Interviewer: The target is an RNA polymerase sigma factor from the Terrabacteria group: MGEEQPGSPASRDRVRFTTLWDDFGGRVFAYACRHVDHHTAQEVVSETFLVAWRRLPEVPDEALPWLLVVARNTMSNHRRTDRRRDALTEKMARIEQVAGSAPGADITVTDRAEVLAALAALTSTEREALLLTAWDGLSAAEAARVVGCSVPAMHVRLFRARRRMRTEAATESTTSTPLRVVPQPRSIR

The starting nanobody, numbered sequentially along its chain, is: QVQLQESGGGLVQAGGSLRLSCTTSGRTSGIRMLSWFRQAPGEEREFVGAIHVLFGPTYYADSVKGRFTISRDNAKNTFYLQMNSLKTEDTAVYYCAAAKLISFDFSPDVVDYWGQGTQVTVSS

Predicted complex (target, then binder):
């Protein structure tokens, strides 16, 4: 068996790919977990990074939005026939698992449950818009690219999501404290 | 250095099952991929499957897909190859392997550390 030489093009590709995996593998996994079950999320990550490997020169320096576009397309193939059958409770459990290390900025455990309930009350498009910007750290333009809508449409979705979150918080609480979404995700090590 | 030790090899009849274990020790914090290879007499080492250590996506050679399953127990620093529906062509020495870098080329050339191997023999 031949050994790969240090500094070769293949070695540099593996180093760059390993860096992408280390930086973003857990974030792609967390994104997938809020849409599909754990086993399917592992398959989505595997397929996403296989695409990244085959197209490594095309992966931009701002890799996360590009990777999430690939993951979204991958998940569409896995779950489009089951979208109507997803139980809201299962989706909320996946969201809660991802959010479990990110308590509200100035609120109690009760307020965390209210945040999760408010997220469950959003439409799927409003929820995805909010999570992409707050959880995945994307700009509105980047989030628009991931979901395949215009930037103005993304801003409308974000406006509606934020307004609905405030309305849900006011309905469940006598306090008018604005809802805050804690930045995430954590790296899966 | 990283030490790899296989166990669980043996003789089994066709259609049977066998589980191999690989225990890792030493400076394992830099390992990113764990894999199984096999080598029949007179043949080159052949990729069987791999697991990425971060959160467990697995990959399999077409010849074993659906029959073999890789899993990991981080608490025991051990990963496994569950082999079901064994065929005589599965007879080989099985090696666990570890790599510091990740790729999808799955050749033996990317392996940084090898175990010593365990014999699996499938009789008809």
């Amino acid at each position: 068996m031949g050994e790969e030489q240090p500094g070769s093009p293949a070695s540099r590709d593996r180093v760059r790919f390993t860096t992408l995996w280390d930086d973003f593998g857990g974030r792609v996994f967390a994104y997938a977990c809020r849409h599909v079950d754990h086993h399917t999320a592992q398959e989505v990550v595997s397929e996403t990074f296989l695409v990244a490997w085959r197209r490594l020169p095309e992966v931009p320096d701002e890799a996360l939005p590009w990777l999430l576009v690939v993951a979204r397309n991958t998940m569409s193939n896995h779950r489009r026939t089951d979208r109507r059958r997803d139980a809201l409770t299962e989706k909320m459990a996946r969201i809660e698992q991802v959010a479990g290390s990110a308590p509200g900025a100035d609120i109690t455990v009760t307020d965390r449950a209210e945040v999760l309930a408010a997220l469950a009350a959003l439409t799927s498009t409003e929820r995805e818009a909010l999570l992409l910007t707050a959880w995945d750290g994307l700009s509105a333009a980047e989030a628009a690219r991931v979901v395949g809508c215009s930037v103005p449409a993304m801003h409308v979705r974000l406006f509606r999501a934020r307004r609905r979150m405030r309305t849900e918080a006011a309905t469940e609480s006598t306090t008018s404290t604005p809802l805050r979404v804690v930045p995430q995700p954590r790296s899966i090590r | 250095q990283v030490q790899l030790q296989e166990s669980g090899g043996g003789l089994v009849q066709a259609g049977g099952s066998l589980r191999l274990s690989c225990t890792t020790s030493g400076r394992t914090s830099g390992i990113r991929m764990l894999s199984w290879f096999r080598q029949a007499p007179g043949e080159e080492r052949e990729f069987v499957g791999a697991i990425h250590v971060l959160f467990g996506p697995t990959y399999y050679a077409d010849s074993v897909k659906g029959r073999f399953t890789i899993s990991r127990d981080n608490a025991k620093n051990t990963f496994y190859l569950q082999m079901n529906s064994l065929k005589t062509e599965d007879t080989a020495v099985y090696y666990c392997a570890a790599a510091k870098l990740i790729s999808f080329d799955f050749s033996p050339d990317v392996v940084d550390y090898w175990g010593q191997g365990t014999q699996v023999t499938v009789s008809s």

Designer: Every structure and binding effect here is predicted by computation, and none is measured.

Interviewer: What does the nanobody substitution p.Ser103Pro do?

Designer: Ser103, in CDR3, rests against the target's Arg14 and Trp53. With proline, predicted affinity is lower than for the starting design. No reliable binding arrangement emerges, possibly because proline restricts the loop's backbone.

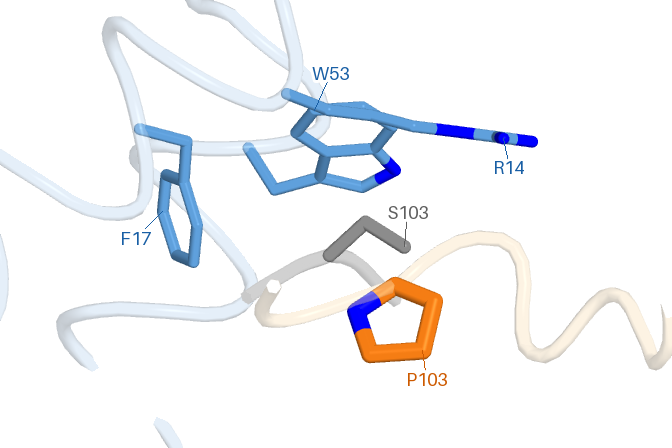
The p.Ser103Pro site, with the old side chain in gray, the new one in orange, and target Arg14, Phe17 and Trp53 in blue. Dashes in these pictures mark polar contacts in a single prediction; only those that persist from model to model count as bonds in the text.

Interviewer: And p.Ser103Phe, at the same position?

Designer: This replaces the same serine beside target Arg14 and Trp53, and predicted affinity again falls. The mutant cannot be placed with confidence. Both results suggest that a small, polar residue suits this spot, and serine stays.

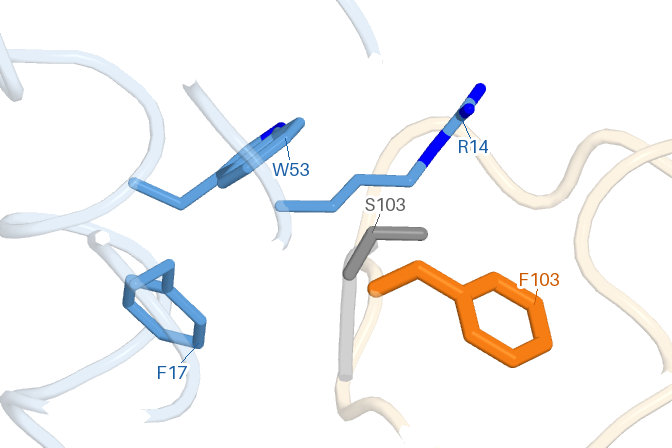
The p.Ser103Phe substitution with target Arg14, Phe17 and Trp53.

Interviewer: What about p.Asp105Tyr?

Designer: Asp105, also in CDR3, only grazes the target's Trp53. Predicted affinity is lower, and no dependable complex is modelled. So faint a contact explains little, though the negative charge may matter near target Arg14.

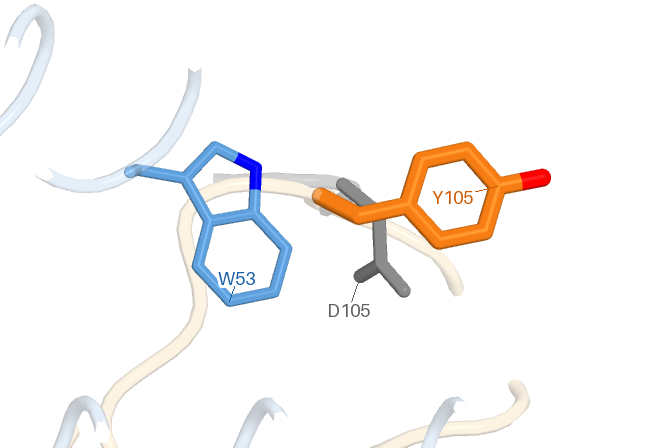
The p.Asp105Tyr mutant laid onto the earlier design's pose, with target Trp53.

Interviewer: How does p.Leu101Trp fare?

Designer: Leu101 of CDR3 lies against target Arg14 and Thr18. Predicted affinity is about the same, so leucine stays. Tryptophan keeps both contacts and reaches target Val15, but binder Phe55 loses target Val45 and binder Ser103 loses Arg14. The gain and losses may cancel.

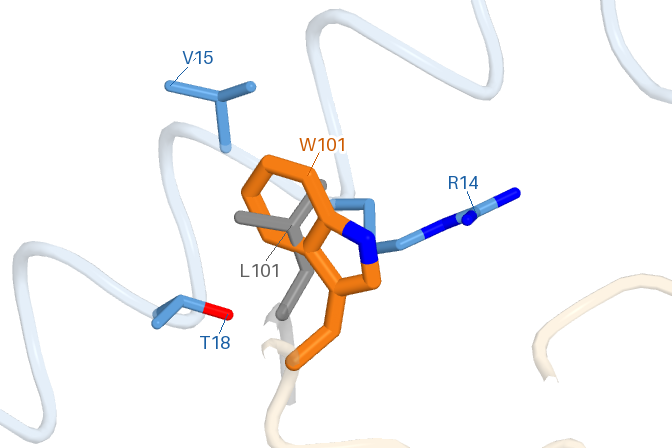
The p.Leu101Trp substitution with target Arg14, Val15 and Thr18.

Interviewer: What happens with p.Gly56Ser?

Designer: Gly56, in CDR2, has no lasting contact with the target. Predicted affinity is higher, making this the best design so far. Serine merely brushes target Gln42, but binder His52 gains a hydrogen bond to target Trp21. Meanwhile, binder Phe55 leaves target Trp21 and Val45, and binder Tyr59 loses its hydrogen bond to target Ser46. Any benefit may come from the loop settling differently.

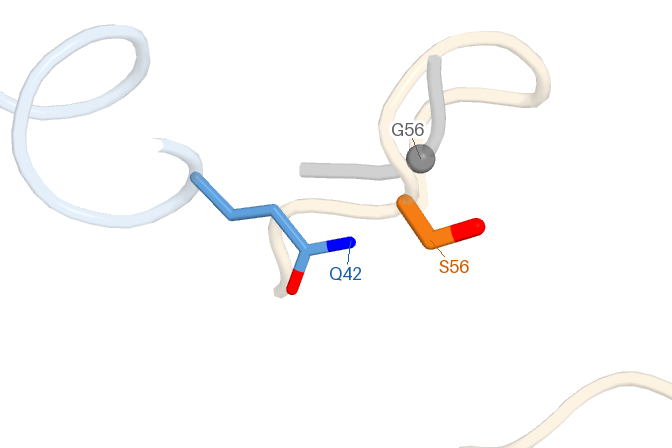
The p.Gly56Ser substitution with target Gln42.

Interviewer: With Ser56 in place, what does p.Pro57Leu do?

Designer: In this design, Pro57 of CDR2 leans on target Trp21. Leucine lowers predicted affinity, so proline is kept. The new side chain meets target Ser46 instead, while binder Phe55 returns to Trp21. Proline's rigid ring may help shape the loop.

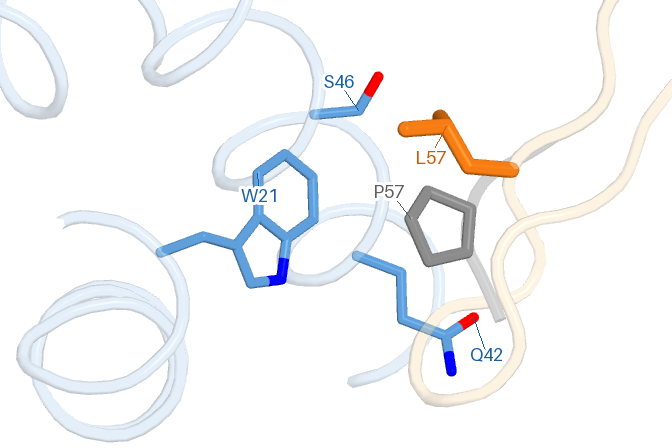
The p.Pro57Leu substitution with target Trp21, Gln42 and Ser46.

Interviewer: What comes of p.Leu54Lys + p.Ser56Gly + p.Phe104Leu?

Designer: In CDR2, Leu54 skims target Trp21 and Ser56 skims target Gln42. In CDR3, Phe104 sits in a hydrophobic patch formed by the target's Phe17, Phe49, Leu50 and Trp53. Predicted affinity rises, and this mutant becomes the best design so far, with glycine back at 56.

All three new residues keep their predecessors' partners. Binder Ser103 gains a hydrogen bond to target Arg14, and binder Asp105 settles against Trp53. The smaller leucine may let CDR3 fit more closely, but no single substitution can take the credit.

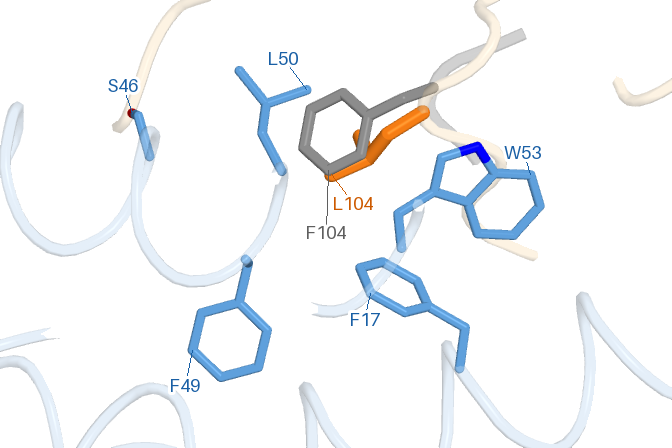
The p.Phe104Leu substitution with target Phe17, Ser46, Phe49, Leu50 and Trp53.

Interviewer: And from there, p.Gly56Asp + p.Tyr59Ile + p.Asp105Pro?

Designer: Gly56 lightly touches target Gln42, and Tyr59 of CDR2 lies on target Ser46 and Leu50. Asp105 now forms a salt bridge with target Arg14 as well as meeting Trp53. Predicted affinity is far lower, with no trustworthy bound structure, and none of the three is kept. Removing the bridging charge and the aromatic ring could both hurt, but the substitutions' effects cannot be separated.

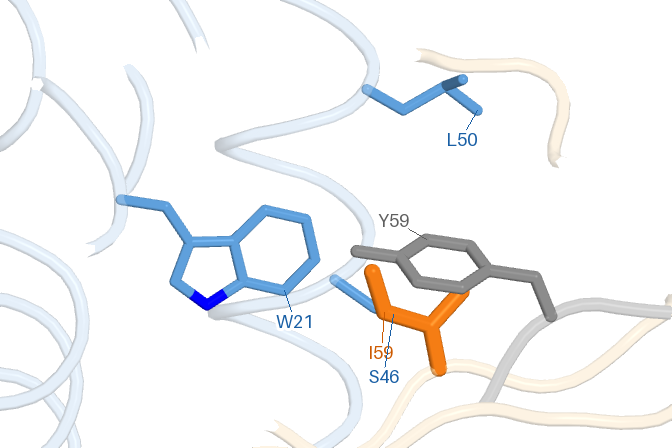
The p.Tyr59Ile substitution with target Trp21, Ser46 and Leu50.

Interviewer: How about p.Leu104Ile?

Designer: Leu104 contacts target Phe17, Phe49, Leu50 and Trp53. Predicted affinity drops sharply, so leucine remains. Isoleucine keeps the patch except for Phe49, while target Arg14 loses its packing with binder Leu101 and its hydrogen bond with binder Ser103. The two side chains are equal in size, so branching next to the backbone may be what disturbs the loop.

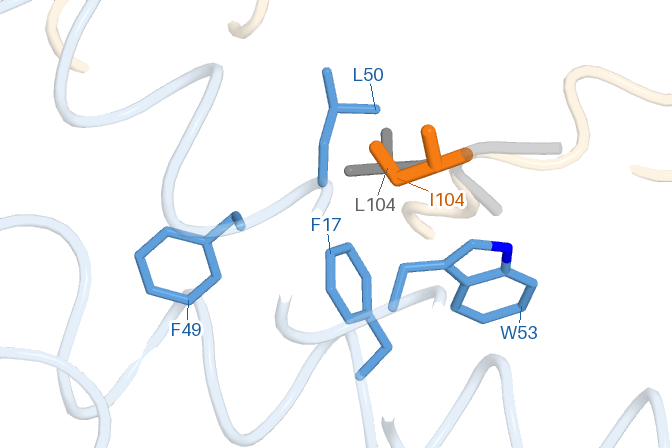
The p.Leu104Ile substitution with target Phe17, Phe49, Leu50 and Trp53.

Interviewer: What does p.Arg32Tyr do in CDR1?

Designer: Arg32 rests on target Thr18 and forms a salt bridge with target Asp22. The mutant has much lower predicted affinity than the best design so far. Its position on the target is uncertain, plausibly because tyrosine cannot supply the positive charge that pairs with Asp22.

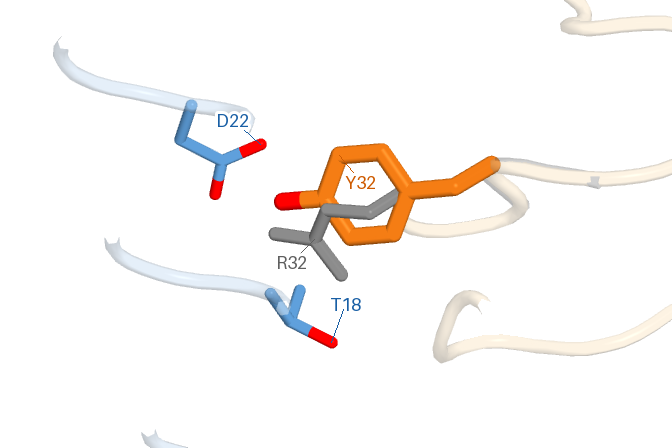
The p.Arg32Tyr mutant laid onto the earlier design's pose, with target Thr18 and Asp22.

Interviewer: And p.Arg32Asn + p.Ile102Phe + p.Ser107Gly?

Designer: Arg32 has those same partners. In CDR3, Ile102 presses on target Phe17 and Trp21 and makes a backbone hydrogen bond to Thr18, while Ser107 grazes target Arg14. Predicted affinity is far lower here too, and no convincing complex appears. Losing the salt bridge would fit both Arg32 mutants, although the other two substitutions may contribute. All three are left behind.

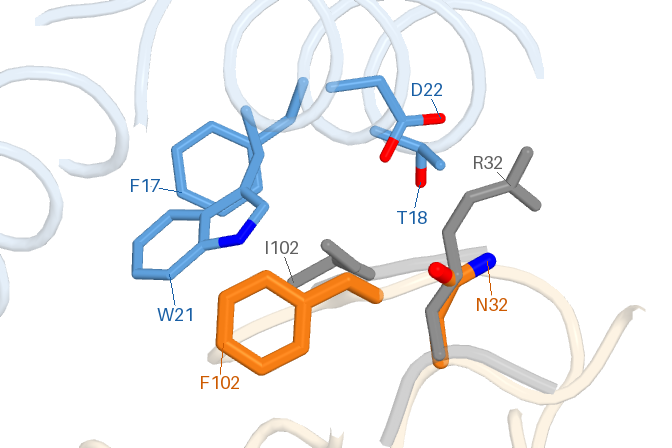
The p.Arg32Asn + p.Ile102Phe substitutions with target Phe17, Thr18, Trp21 and Asp22.

Interviewer: What is the effect of p.Phe55Asn?

Designer: Phe55 of CDR2 covers target Gly25, Gly26 and Phe29, with a backbone hydrogen bond to Gln42. Predicted affinity falls steeply, and the binding arrangement is unresolved. Glycines leave a flat stretch on a helix, which a broad aromatic ring probably covers much better than a small, polar asparagine can.

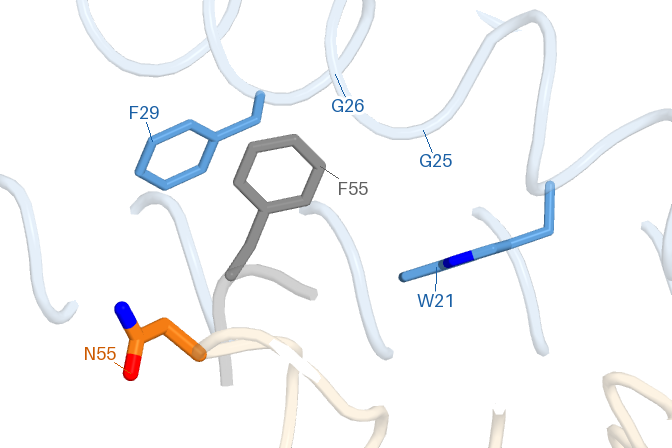
The p.Phe55Asn mutant laid onto the earlier design's pose, with target Trp21, Gly25, Gly26 and Phe29.

Interviewer: How does p.Ser107Tyr compare?

Designer: Ser107 makes only glancing contact with target Arg14. Predicted affinity is lower than for the best design so far. Tyrosine finds no steady partner, binder Ser103 loses its hydrogen bond to Arg14, and binder Leu104 loses target Phe49. The added bulk may shift CDR3 while offering nothing in return.

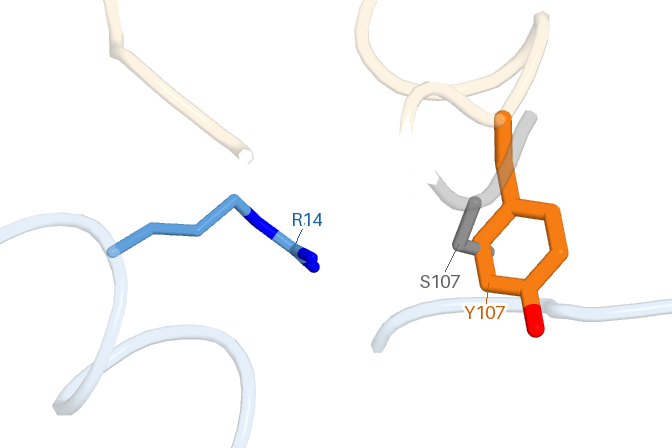
The p.Ser107Tyr substitution with target Arg14.

Interviewer: What about p.Val110Asp?

Designer: Val110, in CDR3, sits against target Arg14. Predicted affinity is essentially unchanged, and valine stays. Aspartate keeps that contact and adds a salt bridge and a backbone hydrogen bond to Arg14, while binder Asp105 gains a hydrogen bond to target Trp53. However, Asp110 lies near the target's negatively charged Glu4, and binder Ser103 loses its bond to Arg14. Repulsion and the cost of shedding water may offset the new bonds.

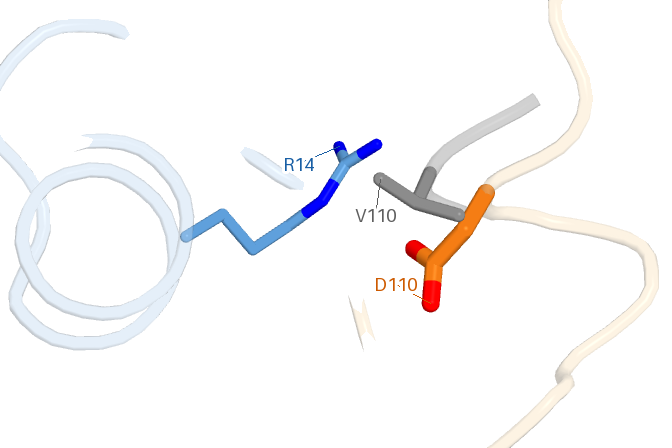
The p.Val110Asp substitution with target Arg14.

Interviewer: What happens with p.Asp109Pro?

Designer: Asp109 of CDR3 brushes the target's Met1, Gly2, Glu3, Glu4 and Arg14. Predicted affinity is much lower, and the mutant has no reliable placement, so aspartate is retained. Those light contacts do not explain so large a fall, but proline may distort the loop's backbone.

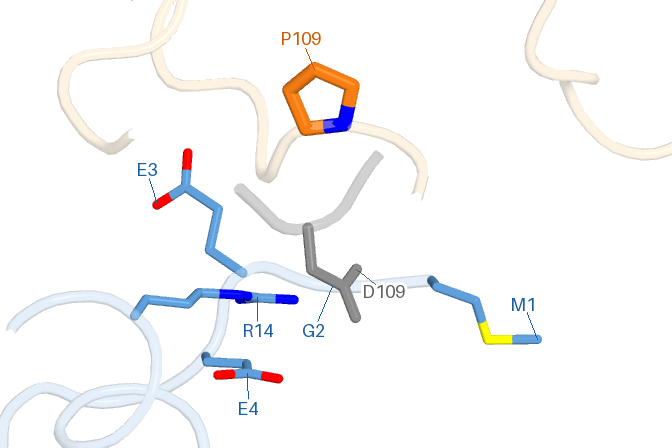
The p.Asp109Pro mutant laid onto the earlier design's pose, with target Met1, Gly2, Glu3, Glu4 and Arg14.

Interviewer: And p.His52Val?

Designer: His52, in CDR2, both lies against target Trp21 and hydrogen-bonds to it. Valine gives higher predicted affinity and is carried forward. It keeps the packing without the hydrogen bond, which suggests that a compact hydrophobic side chain suits the tryptophan's ring better.

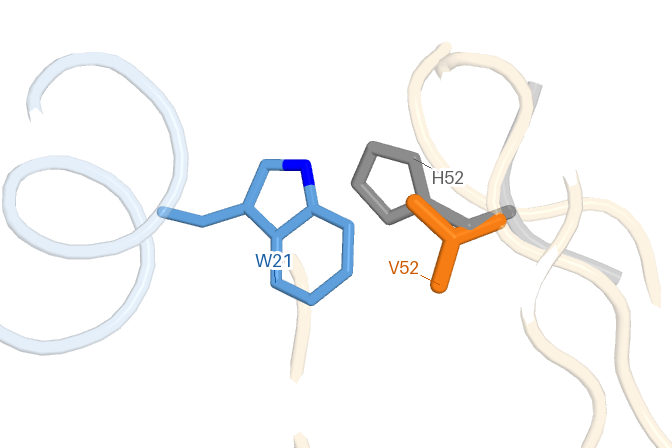
The p.His52Val substitution with target Trp21.

Interviewer: Which design ranks highest overall?

Designer: The one carrying p.His52Val + p.Leu54Lys + p.Phe104Leu. Its predicted affinity is far higher than the starting design's, and its interface is modelled with moderate confidence. Its sequence is: QVQLQESGGGLVQAGGSLRLSCTTSGRTSGIRMLSWFRQAPGEEREFVGAIVVKFGPTYYADSVKGRFTISRDNAKNTFYLQMNSLKTEDTAVYYCAAAKLISLDFSPDVVDYWGQGTQVTVSS

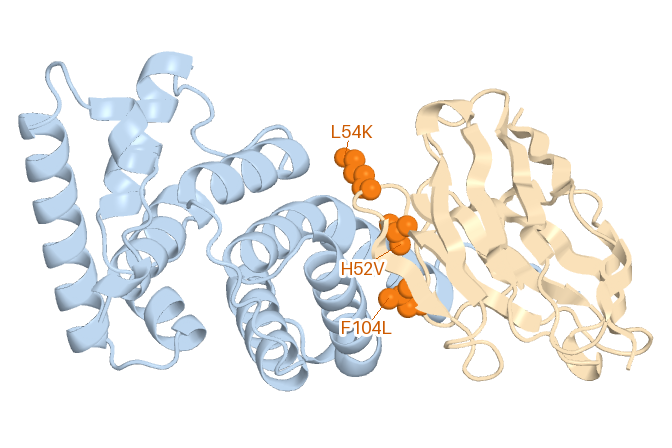
The whole final complex, with the target in pale blue, the binder in pale orange and the side chains that differ from the start as orange spheres.

Interviewer: What does this target want from a binder?

Designer: The predictions favor well-fitted hydrophobic side chains against its helices. On the binder, that means leucine at 104 for target Phe17, Leu50 and Trp53, and an aromatic ring at 55 over target Gly25, Gly26 and Phe29. Binder Val52, Pro57 and Ile102 gather around target Trp21. Lys54 and Leu104 enter together, so their separate benefits remain unknown.

They also favor complementary polar partners: a positive Arg32 on the binder for target Asp22, and a negative Asp105 and a small, hydrogen-bonding Ser103 for target Arg14. Binder Tyr59 adds packing and a hydrogen bond at target Ser46.

They argue against removing the binder's charge at 32 or its ring at 55, placing isoleucine at 104 or leucine at 57, adding bulky aromatics at 103, 105 or 107, and introducing proline at 103 or 109. Extra contacts alone, as with Trp101 or Asp110, need not raise predicted affinity.